# Side-chain edits in a minibinder designed against RlpA

The starting design was a 74-residue, three-helix minibinder directed at the probable endolytic peptidoglycan transglycosylase RlpA from an unclassified Bacteroidota organism. The target sequence may represent a single domain.

Target: MHAQESVVDSVWKPVYCDTGYASFYANKFEGRRTANGERYRKKYFTAAHKTLPFGTFLKVTNPKNYKWVIVRVNDRGPHHKKRIIDLSFKAAKHLGIMRSSGIAKVYIEEVPKISPQQKE

Starting binder: QEEGEEEEEEEEEDERLQAAFQALSEKLAAKVRAGGMSKSEAYNLVFRAARQTGLFDELSIRRMIATVYVMARQ

This is the structural model for those sequences.
Amino acid sequence: MHAQESVVDSVWKPVYCDTGYASFYANKFEGRRTANGERYRKKYFTAAHKTLPFGTFLKVTNPKNYKWVIVRVNDRGPHHKKRIIDLSFKAAKHLGIMRSSGIAKVYIEEVPKISPQQKE
Amino acid sequence: QEEGEEEEEEEEEDERLQAAFQALSEKLAAKVRAGGMSKSEAYNLVFRAARQTGLFDELSIRRMIATVYVMARQ
Repeated sequence: MHAQESVVDSVWKPVYCDTGYASFYANKFEGRRTANGERYRKKYFTAAHKTLPFGTFLKVTNPKNYKWVIVRVNDRGPHHKKRIIDLSFKAAKHLGIMRSSGIAKVYIEEVPKISPQQKE
Repeated sequence: QEEGEEEEEEEEEDERLQAAFQALSEKLAAKVRAGGMSKSEAYNLVFRAARQTGLFDELSIRRMIATVYVMARQ
């Protein structure tokens, strides 16, 4: 049994983190299906990851400028050994990696699952 | 072209919405860090506020909540 809300409410405990290279989707992928069956949309904050469950939220940080974004895993890849994540265009733009070679070192950290309550 | 202008206007509106959400999230996270609000209260406020606008789908709202979580830990 996984007690995600109690962990989130009391103590920050990252489940997964990594450092590695990120790139981002080219415009030609707009509208193509991702591995989880969604369509890639450059305007959303999404990412491809090799193994993390679809729906996982990640904090992605650019250590050069300290900017960060939250993305949701909805695709598989990258299929390149040195890259750990492919970012949507919107995520890459927010991180400030659009002005580089299209590849940038990032830090990624899993955000635990959070279920909002609709108490009255 | 109209199609090009609509895309540019949509991108600009999306950026303004993201900025407004960022500001709200920062305010709520600051209250959580100061002990003036629980994390659960902050999440529920974001959830309800976002739903009331009618401008965000559920996945976008869940991302907003994840953003508040990260900010409250900083």

Nothing was assayed, and all structures and effects on binding described here were computed.

Binder helix 3 lay across target strand residues Phe57, Lys59, Trp68, Ile70 and Arg72, and reached target loop residues including Trp12, Phe45, Val111 and Ile114. Helix 2 met the target's two terminal stretches, near Val8 and from Ile114 to Gln118. Acidic residues of helix 1 formed salt bridges with target Lys43, Lys90 and Lys93.

At each step, a script edited the incumbent, meaning the best design so far, and the variant was compared with it. All edited positions belong to the binder.

## 1. Thr67 to Val and Arg73 to Trp

For Thr67 to Val with Arg73 to Trp, the predicted binding verdict was strongly unfavorable. In helix 3, Thr67 had rested against target Trp68 and Arg73 against target Trp12. The variant could not be placed reliably on the target. Both edits made the helix more hydrophobic, but their effects could not be separated, and the starting design was kept.

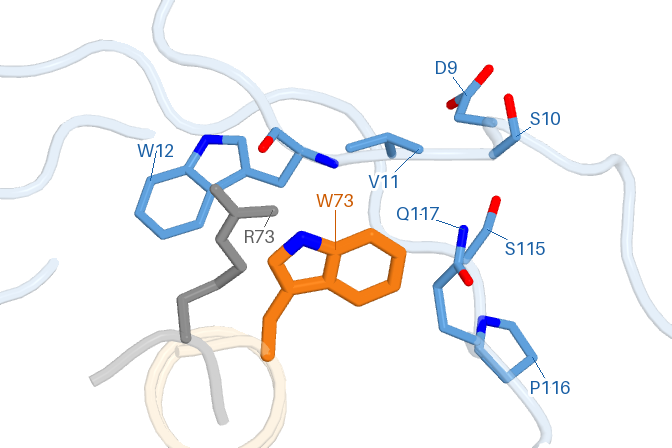
Arg73 to Trp near target Ser10, Val11 and Trp12, with the old side chain in gray, the new one in orange and target residues in blue. The close-ups each come from a single predicted structure, whose polar contacts are dashed; only those that persist from model to model count as bonds in the text.

## 2. Ser38 to Thr and Leu59 to Glu

The variant combining Ser38 to Thr and Leu59 to Glu showed a predicted gain in affinity. Leu59, in helix 3, had only leaned on target Arg72, whereas Glu59 formed a salt bridge with it. In the loop before helix 2, Thr38 reached target Gln4, where serine had lacked a steady partner. The pose shifted: binder Val70 gained target Val111, while binder Ser40, Phe47 and Ala66 lost their contacts with target Asp9, Gln118 and Val111, respectively. Charge pairing was a plausible contributor, though neither edit was isolated. Both were carried forward.

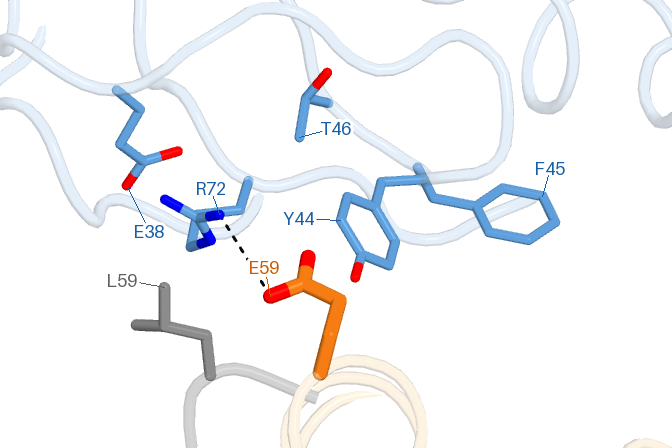
Leu59 to Glu beside target Tyr44, Phe45 and Arg72.

## 3. Ser40 to Ala

Following Ser40 to Ala, predicted binding was essentially unaltered. This helix 2 serine had only grazed target Ser115 and Pro116, and alanine grazed target Gln117. With its hydrogen bond already lost in step 2, the hydroxyl apparently contributed little. The incumbent was unchanged.

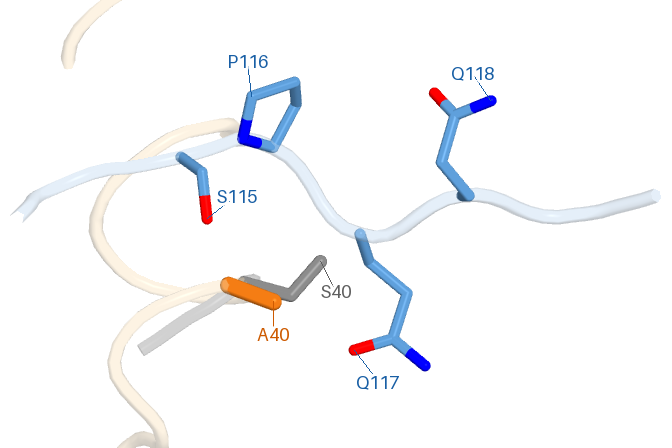
Ser40 to Ala near target Ser115, Pro116 and Gln117.

## 4. Glu41 to Gln and Arg63 to Val

With Glu41 to Gln and Arg63 to Val, modelled affinity sank far below the incumbent's. Position 41, in helix 2, had no stable contact in either form. Arg63, in helix 3, had spanned target Phe45, Phe57 and Ile70, but the short valine reached only Ile70. The pose moved, and binder Glu15 gained a salt bridge with target Lys93. Lost coverage of the aromatic rings was the likelier cause, although the edits came together. Neither was kept.

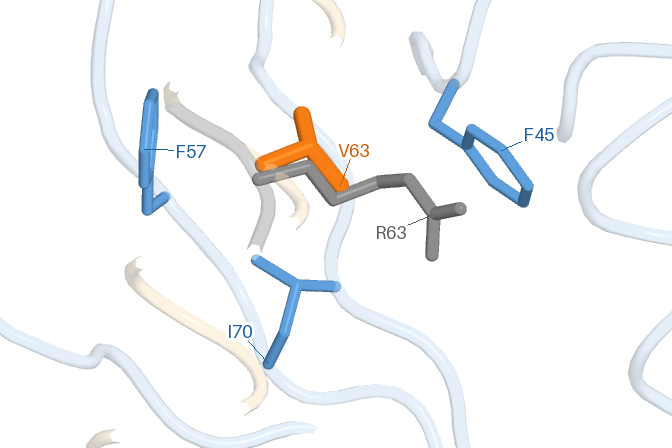
Arg63 to Val among target Phe45, Phe57 and Ile70.

## 5. Met37 to Leu and Ser40 to Ala

For Met37 to Leu with Ser40 to Ala, the computed binding verdict was favorable. Loop residue 37 kept its backbone-to-backbone hydrogen bond with target Val7, and Ala40 remained in glancing contact with target Ser115 to Gln117. Because Ala40 alone had been neutral, the gain pointed to leucine or to the combination, but the contacts did not explain it. Both edits entered the incumbent.

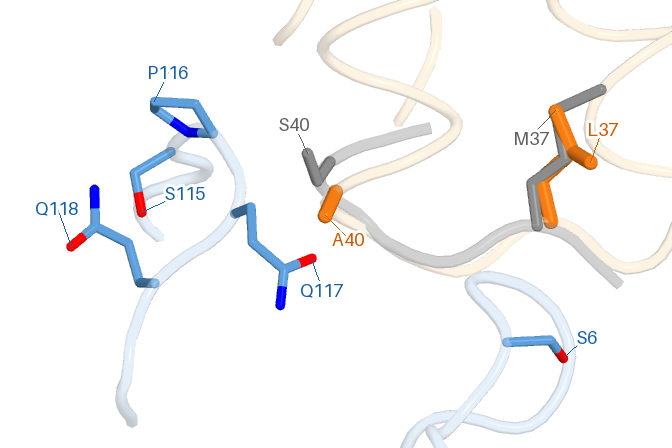
Met37 to Leu and Ser40 to Ala, with target Ser6 and Ser115 to Gln118.

## 6. Gln18 to Phe and Ala40 to Arg

The variant bearing Gln18 to Phe and Ala40 to Arg showed a large predicted loss of affinity. Gln18, in helix 1, had lain against target Phe45, and Ala40 had skimmed target Ser115 to Gln117. No dependable bound arrangement emerged. Either larger side chain might have crowded the edge of the interface, and the pair was discarded.

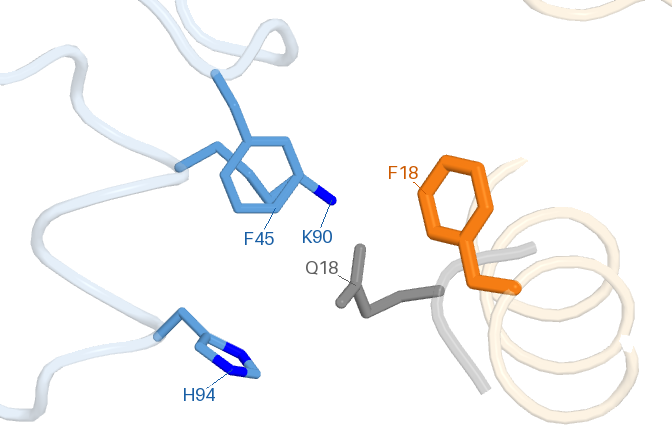
Gln18 to Phe, overlaid on the earlier design's pose, with target Phe45, Lys90 and His94.

## 7. Ala66 to Tyr

Following Ala66 to Tyr, predicted binding was sharply reduced. Alanine, in the middle of helix 3, had touched target Phe57. The variant's position on the target was too uncertain to show what the aromatic ring did, so the result had no structural explanation. The incumbent retained alanine.

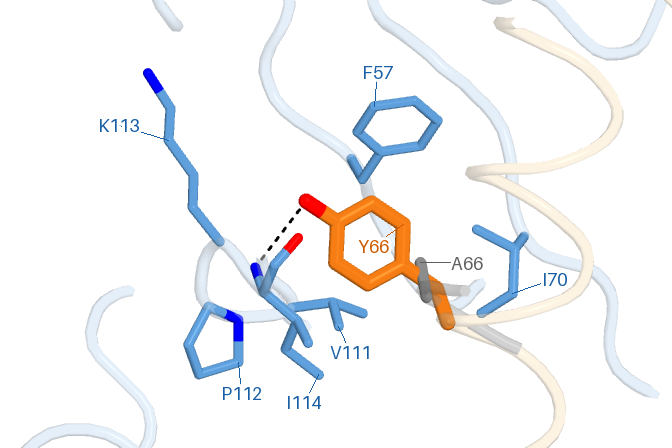
Ala66 to Tyr near target Phe57, Ile70, Val111 and Ile114.

## 8. Arg33 to Val and Leu37 to Arg

With Arg33 to Val and Leu37 to Arg, expected affinity fell far below the incumbent's. Arg33, in helix 1, had lain against target Val8, while the Leu37 backbone bonded to target Val7. The variant found no convincing placement. Either edit could have disturbed the hold on the target's N-terminal segment, and neither was adopted.

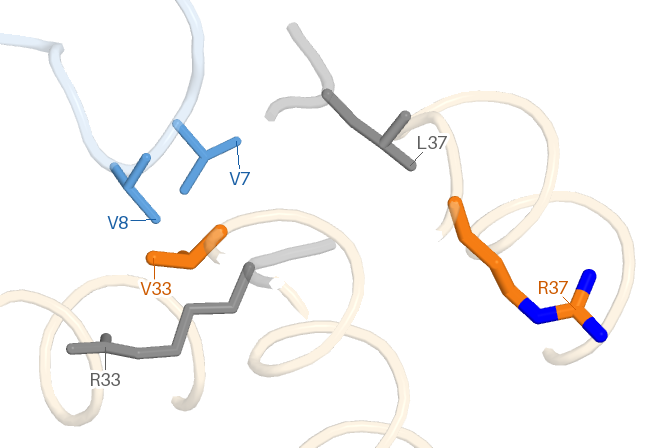
Arg33 to Val and Leu37 to Arg, overlaid on the earlier design's pose, with target Val7 and Val8.

## 9. Arg62 to Glu and Arg63 to Lys

For Arg62 to Glu with Arg63 to Lys, the predicted verdict was strongly unfavorable. In helix 3, Arg62 had merely brushed target Phe57, whereas Arg63 had covered target Phe45, Phe57 and Ile70. The modelled complex became unreliable. Lysine preserved the charge but lacked arginine's flat guanidinium group, which can lie against aromatic rings. The neighboring charge reversal could equally have mattered, and both edits were dropped.

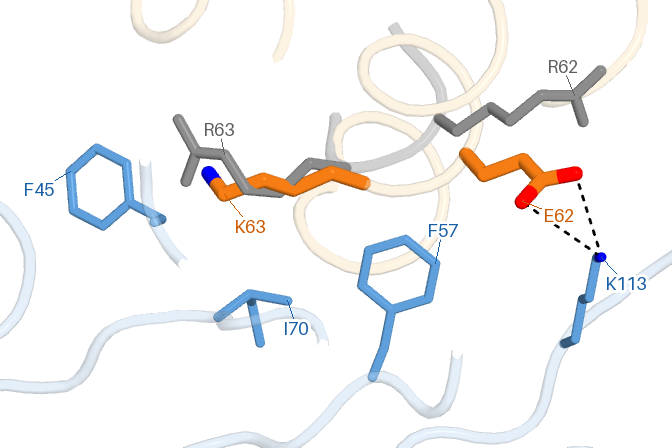
Arg62 to Glu and Arg63 to Lys near target Phe45, Phe57, Ile70 and Lys113.

## 10. Arg63 to Leu

The Arg63 to Leu variant showed a large predicted loss of affinity. Arginine's contacts with target Phe45, Phe57 and Ile70 gave way to an uncertain placement. This single edit isolated the position: hydrophobicity alone did not suffice, suggesting that arginine's reach or its planar, charged tip mattered. Arginine was retained.

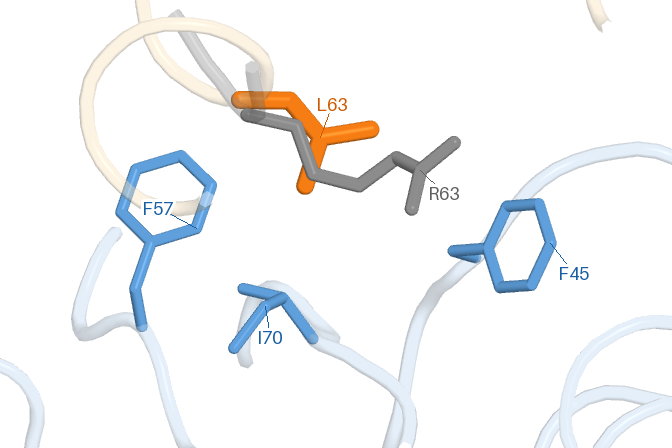
Arg63 to Leu beside target Phe45, Phe57 and Ile70.

## 11. Ala42 to Phe

Following Ala42 to Phe, computed binding was greatly reduced. Ala42, in helix 2, had made only marginal contact with target Val7, and the variant could not be docked with confidence. The ring may have crowded that target segment or the binder's own helices. The edit was not kept.

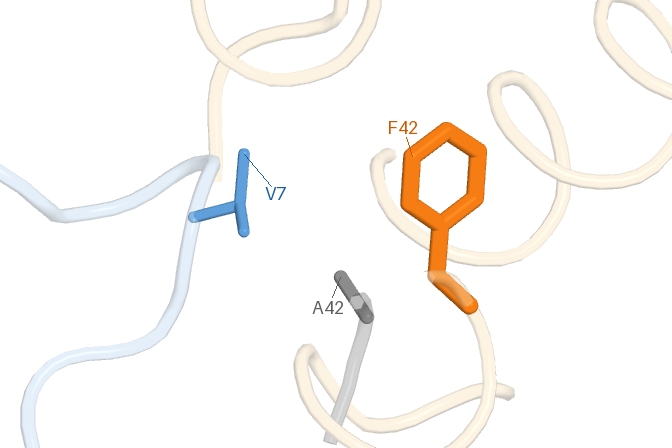
Ala42 to Phe, overlaid on the earlier design's pose, with target Val7.

## 12. Gln18 to Asp

With Gln18 to Asp, predicted affinity rose above the incumbent's. Glutamine had rested on target Phe45. Aspartate instead lay against target Lys90 and His94, forming a salt bridge with the former and a hydrogen bond with the latter. A short carboxylate appeared well matched to this basic patch on a target helix, and Asp18 was carried forward.

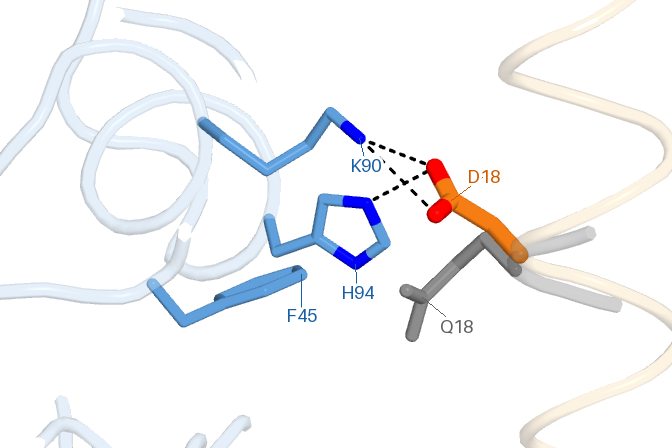
Gln18 to Asp with target Phe45, Lys90 and His94.

## 13. Glu59 to Tyr and Ala66 to Leu

For Glu59 to Tyr with Ala66 to Leu, the modelled verdict was unfavorable. Tyr59 still touched target Arg72 but gave up the salt bridge and the contact with target Tyr44. Leu66 extended beyond target Phe57 to Ile70, Val111 and Ile114. The pose shifted, however, and binder Val32, Arg33 and Leu37 released target Val7 and Val8. These losses may have outweighed the added packing, though neither edit could be singled out. The incumbent stood.

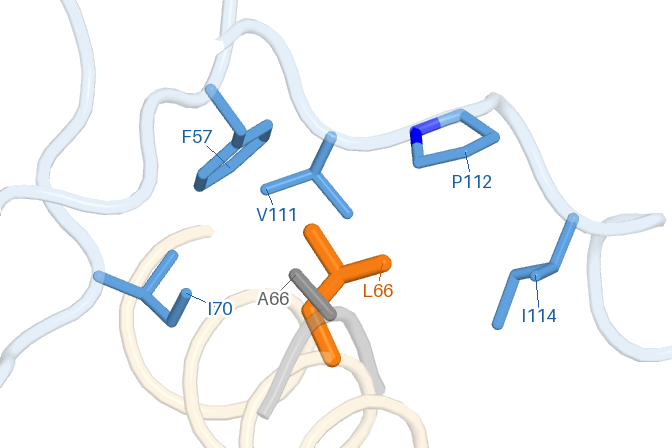
Ala66 to Leu among target Phe57, Ile70, Val111 and Ile114.

## 14. Tyr69 to Glu

The Tyr69 to Glu variant showed a large predicted drop in affinity. This helix 3 tyrosine had sat among target Val7, Trp12, Pro112 and Ile114, whereas glutamate only skirted target Val111 to Lys113. Binder Val32, Arg33 and Leu37 also lost target Val7 and Val8. The ring probably helped hold both ends of the target chain in a nonpolar cluster that was ill suited to a carboxylate. Tyrosine was kept.

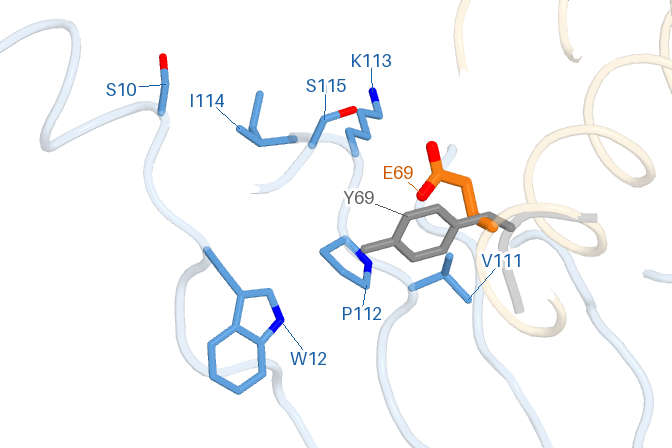
Tyr69 to Glu near target Trp12, Val111, Pro112, Lys113 and Ile114.

## 15. Tyr43 to Phe

Following Tyr43 to Phe, predicted binding was about the same. From helix 2, both rings lay along target Ile114, Ser115 and Pro116, suggesting that the ring supplied the contact and the hydroxyl was dispensable. The incumbent kept tyrosine.

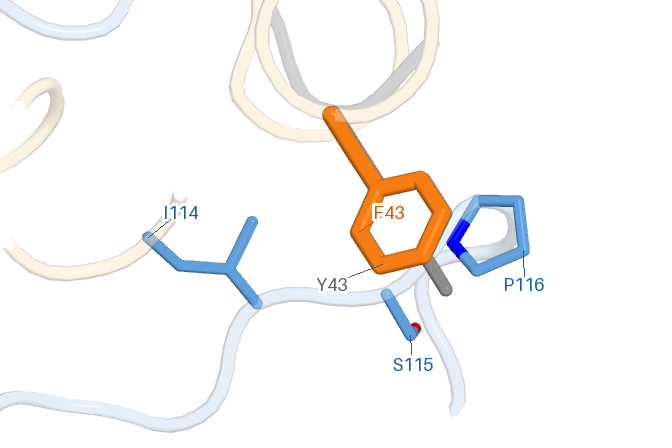
Tyr43 to Phe against target Ile114, Ser115 and Pro116.

## 16. Thr38 to Gln and Arg63 to Glu

With Thr38 to Gln and Arg63 to Glu, computed affinity sank far below the incumbent's. Thr38 had touched target Gln4, and Arg63 had covered target Phe45, Phe57 and Ile70. The variant had no trustworthy bound position. This agreed with the earlier replacements of Arg63, although the loop edit's share remained unknown. Both edits were discarded.

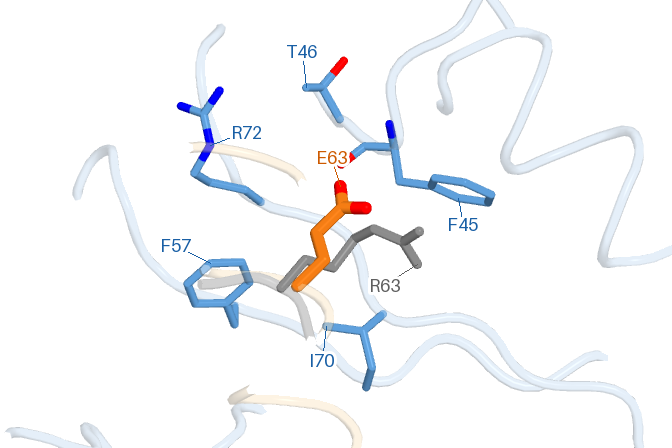
Arg63 to Glu, overlaid on the earlier design's pose, with target Phe45, Phe57, Ile70 and Arg72.

## 17. Arg33 to Asn

For Arg33 to Asn, the predicted verdict was strongly unfavorable. Arginine had reached target Val8, but asparagine found no lasting partner. The pose shifted, binder Val32 and Leu37 lost target Val7, and binder Thr38 lost target Gln4. The long arginine side chain probably helped secure this whole segment, consistent with step 8. Arg33 was retained.

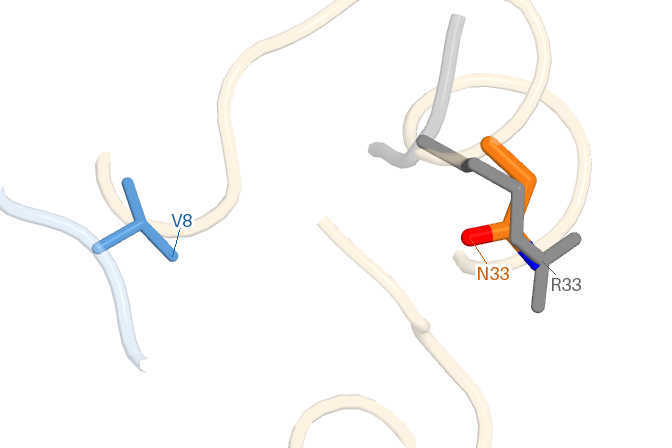
Arg33 to Asn near target Val8.

## 18. Ala66 to Tyr

The Ala66 to Tyr variant showed a predicted gain in affinity. Alanine had touched only target Phe57. Tyrosine also reached target Ile70, Val111, Lys113 and Ile114, and hydrogen-bonded to the Ile114 backbone. Binder Asp57 gained target Tyr44, while binder Glu59, Arg63 and Tyr69 lost packing against target Arg72, Phe57 and Pro112, respectively. The ring appeared to fill a largely nonpolar space while making a polar link at its edge, and the edit was adopted.

The same edit had fared far worse in step 7, on an incumbent that differed only in having Gln18. Asp18 may have steadied a pose able to accept tyrosine, but the contacts did not establish this.

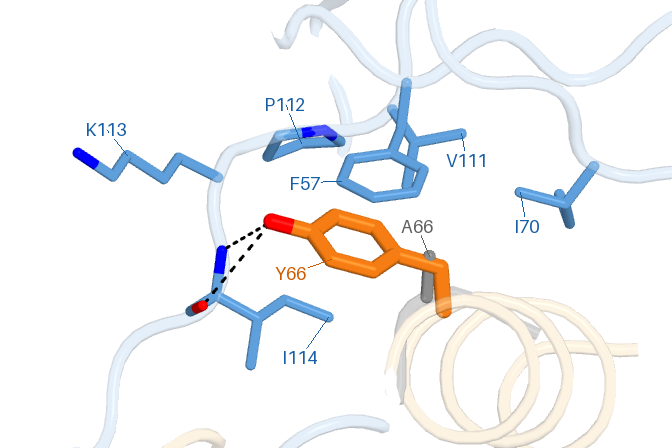
Ala66 to Tyr with target Phe57, Ile70, Val111, Lys113 and Ile114.

## The final design and the target's preferences

The best design overall came from step 18. It carried Gln18 to Asp, Met37 to Leu, Ser38 to Thr, Ser40 to Ala, Leu59 to Glu and Ala66 to Tyr. It was predicted to bind far better than the starting design, with a confidently modelled interface.

Final binder: QEEGEEEEEEEEEDERLDAAFQALSEKLAAKVRAGGLTKAEAYNLVFRAARQTGLFDEESIRRMIYTVYVMARQ

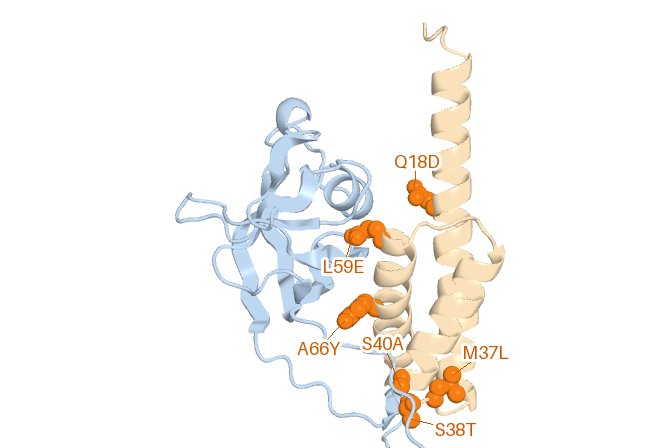
The final complex, with the target in pale blue, the binder in pale orange and side chains that differ from the start as orange spheres.

The predictions favored a broad packing surface on helix 3. Binder Arg63 covered target Phe45 and Ile70, and Tyr69 joined target Val7 and Trp12 to Val111 and Ile114. Tyr66 filled the space between target Phe57 and Ile114, but was favored only with Asp18 present. Binder Thr67, Val70 and Met71 met target Trp68, and Arg73 bonded to the backbone of target Val7 and Ser10, though none of these positions was tested alone.

Around this center, the predictions favored Asp18 facing target Lys90 and His94 and, on less direct evidence, Glu59 facing target Arg72. They also favored a hold on the target's N-terminal segment through the long Arg33 side chain, Val32 and the Leu37 backbone. Either tyrosine or phenylalanine served at binder position 43, and serine or alanine at position 40.

The changes to avoid, according to these predictions, were replacing Arg63, shortening Arg33, putting an acid in place of Tyr69 and introducing a bulky ring at Ala42.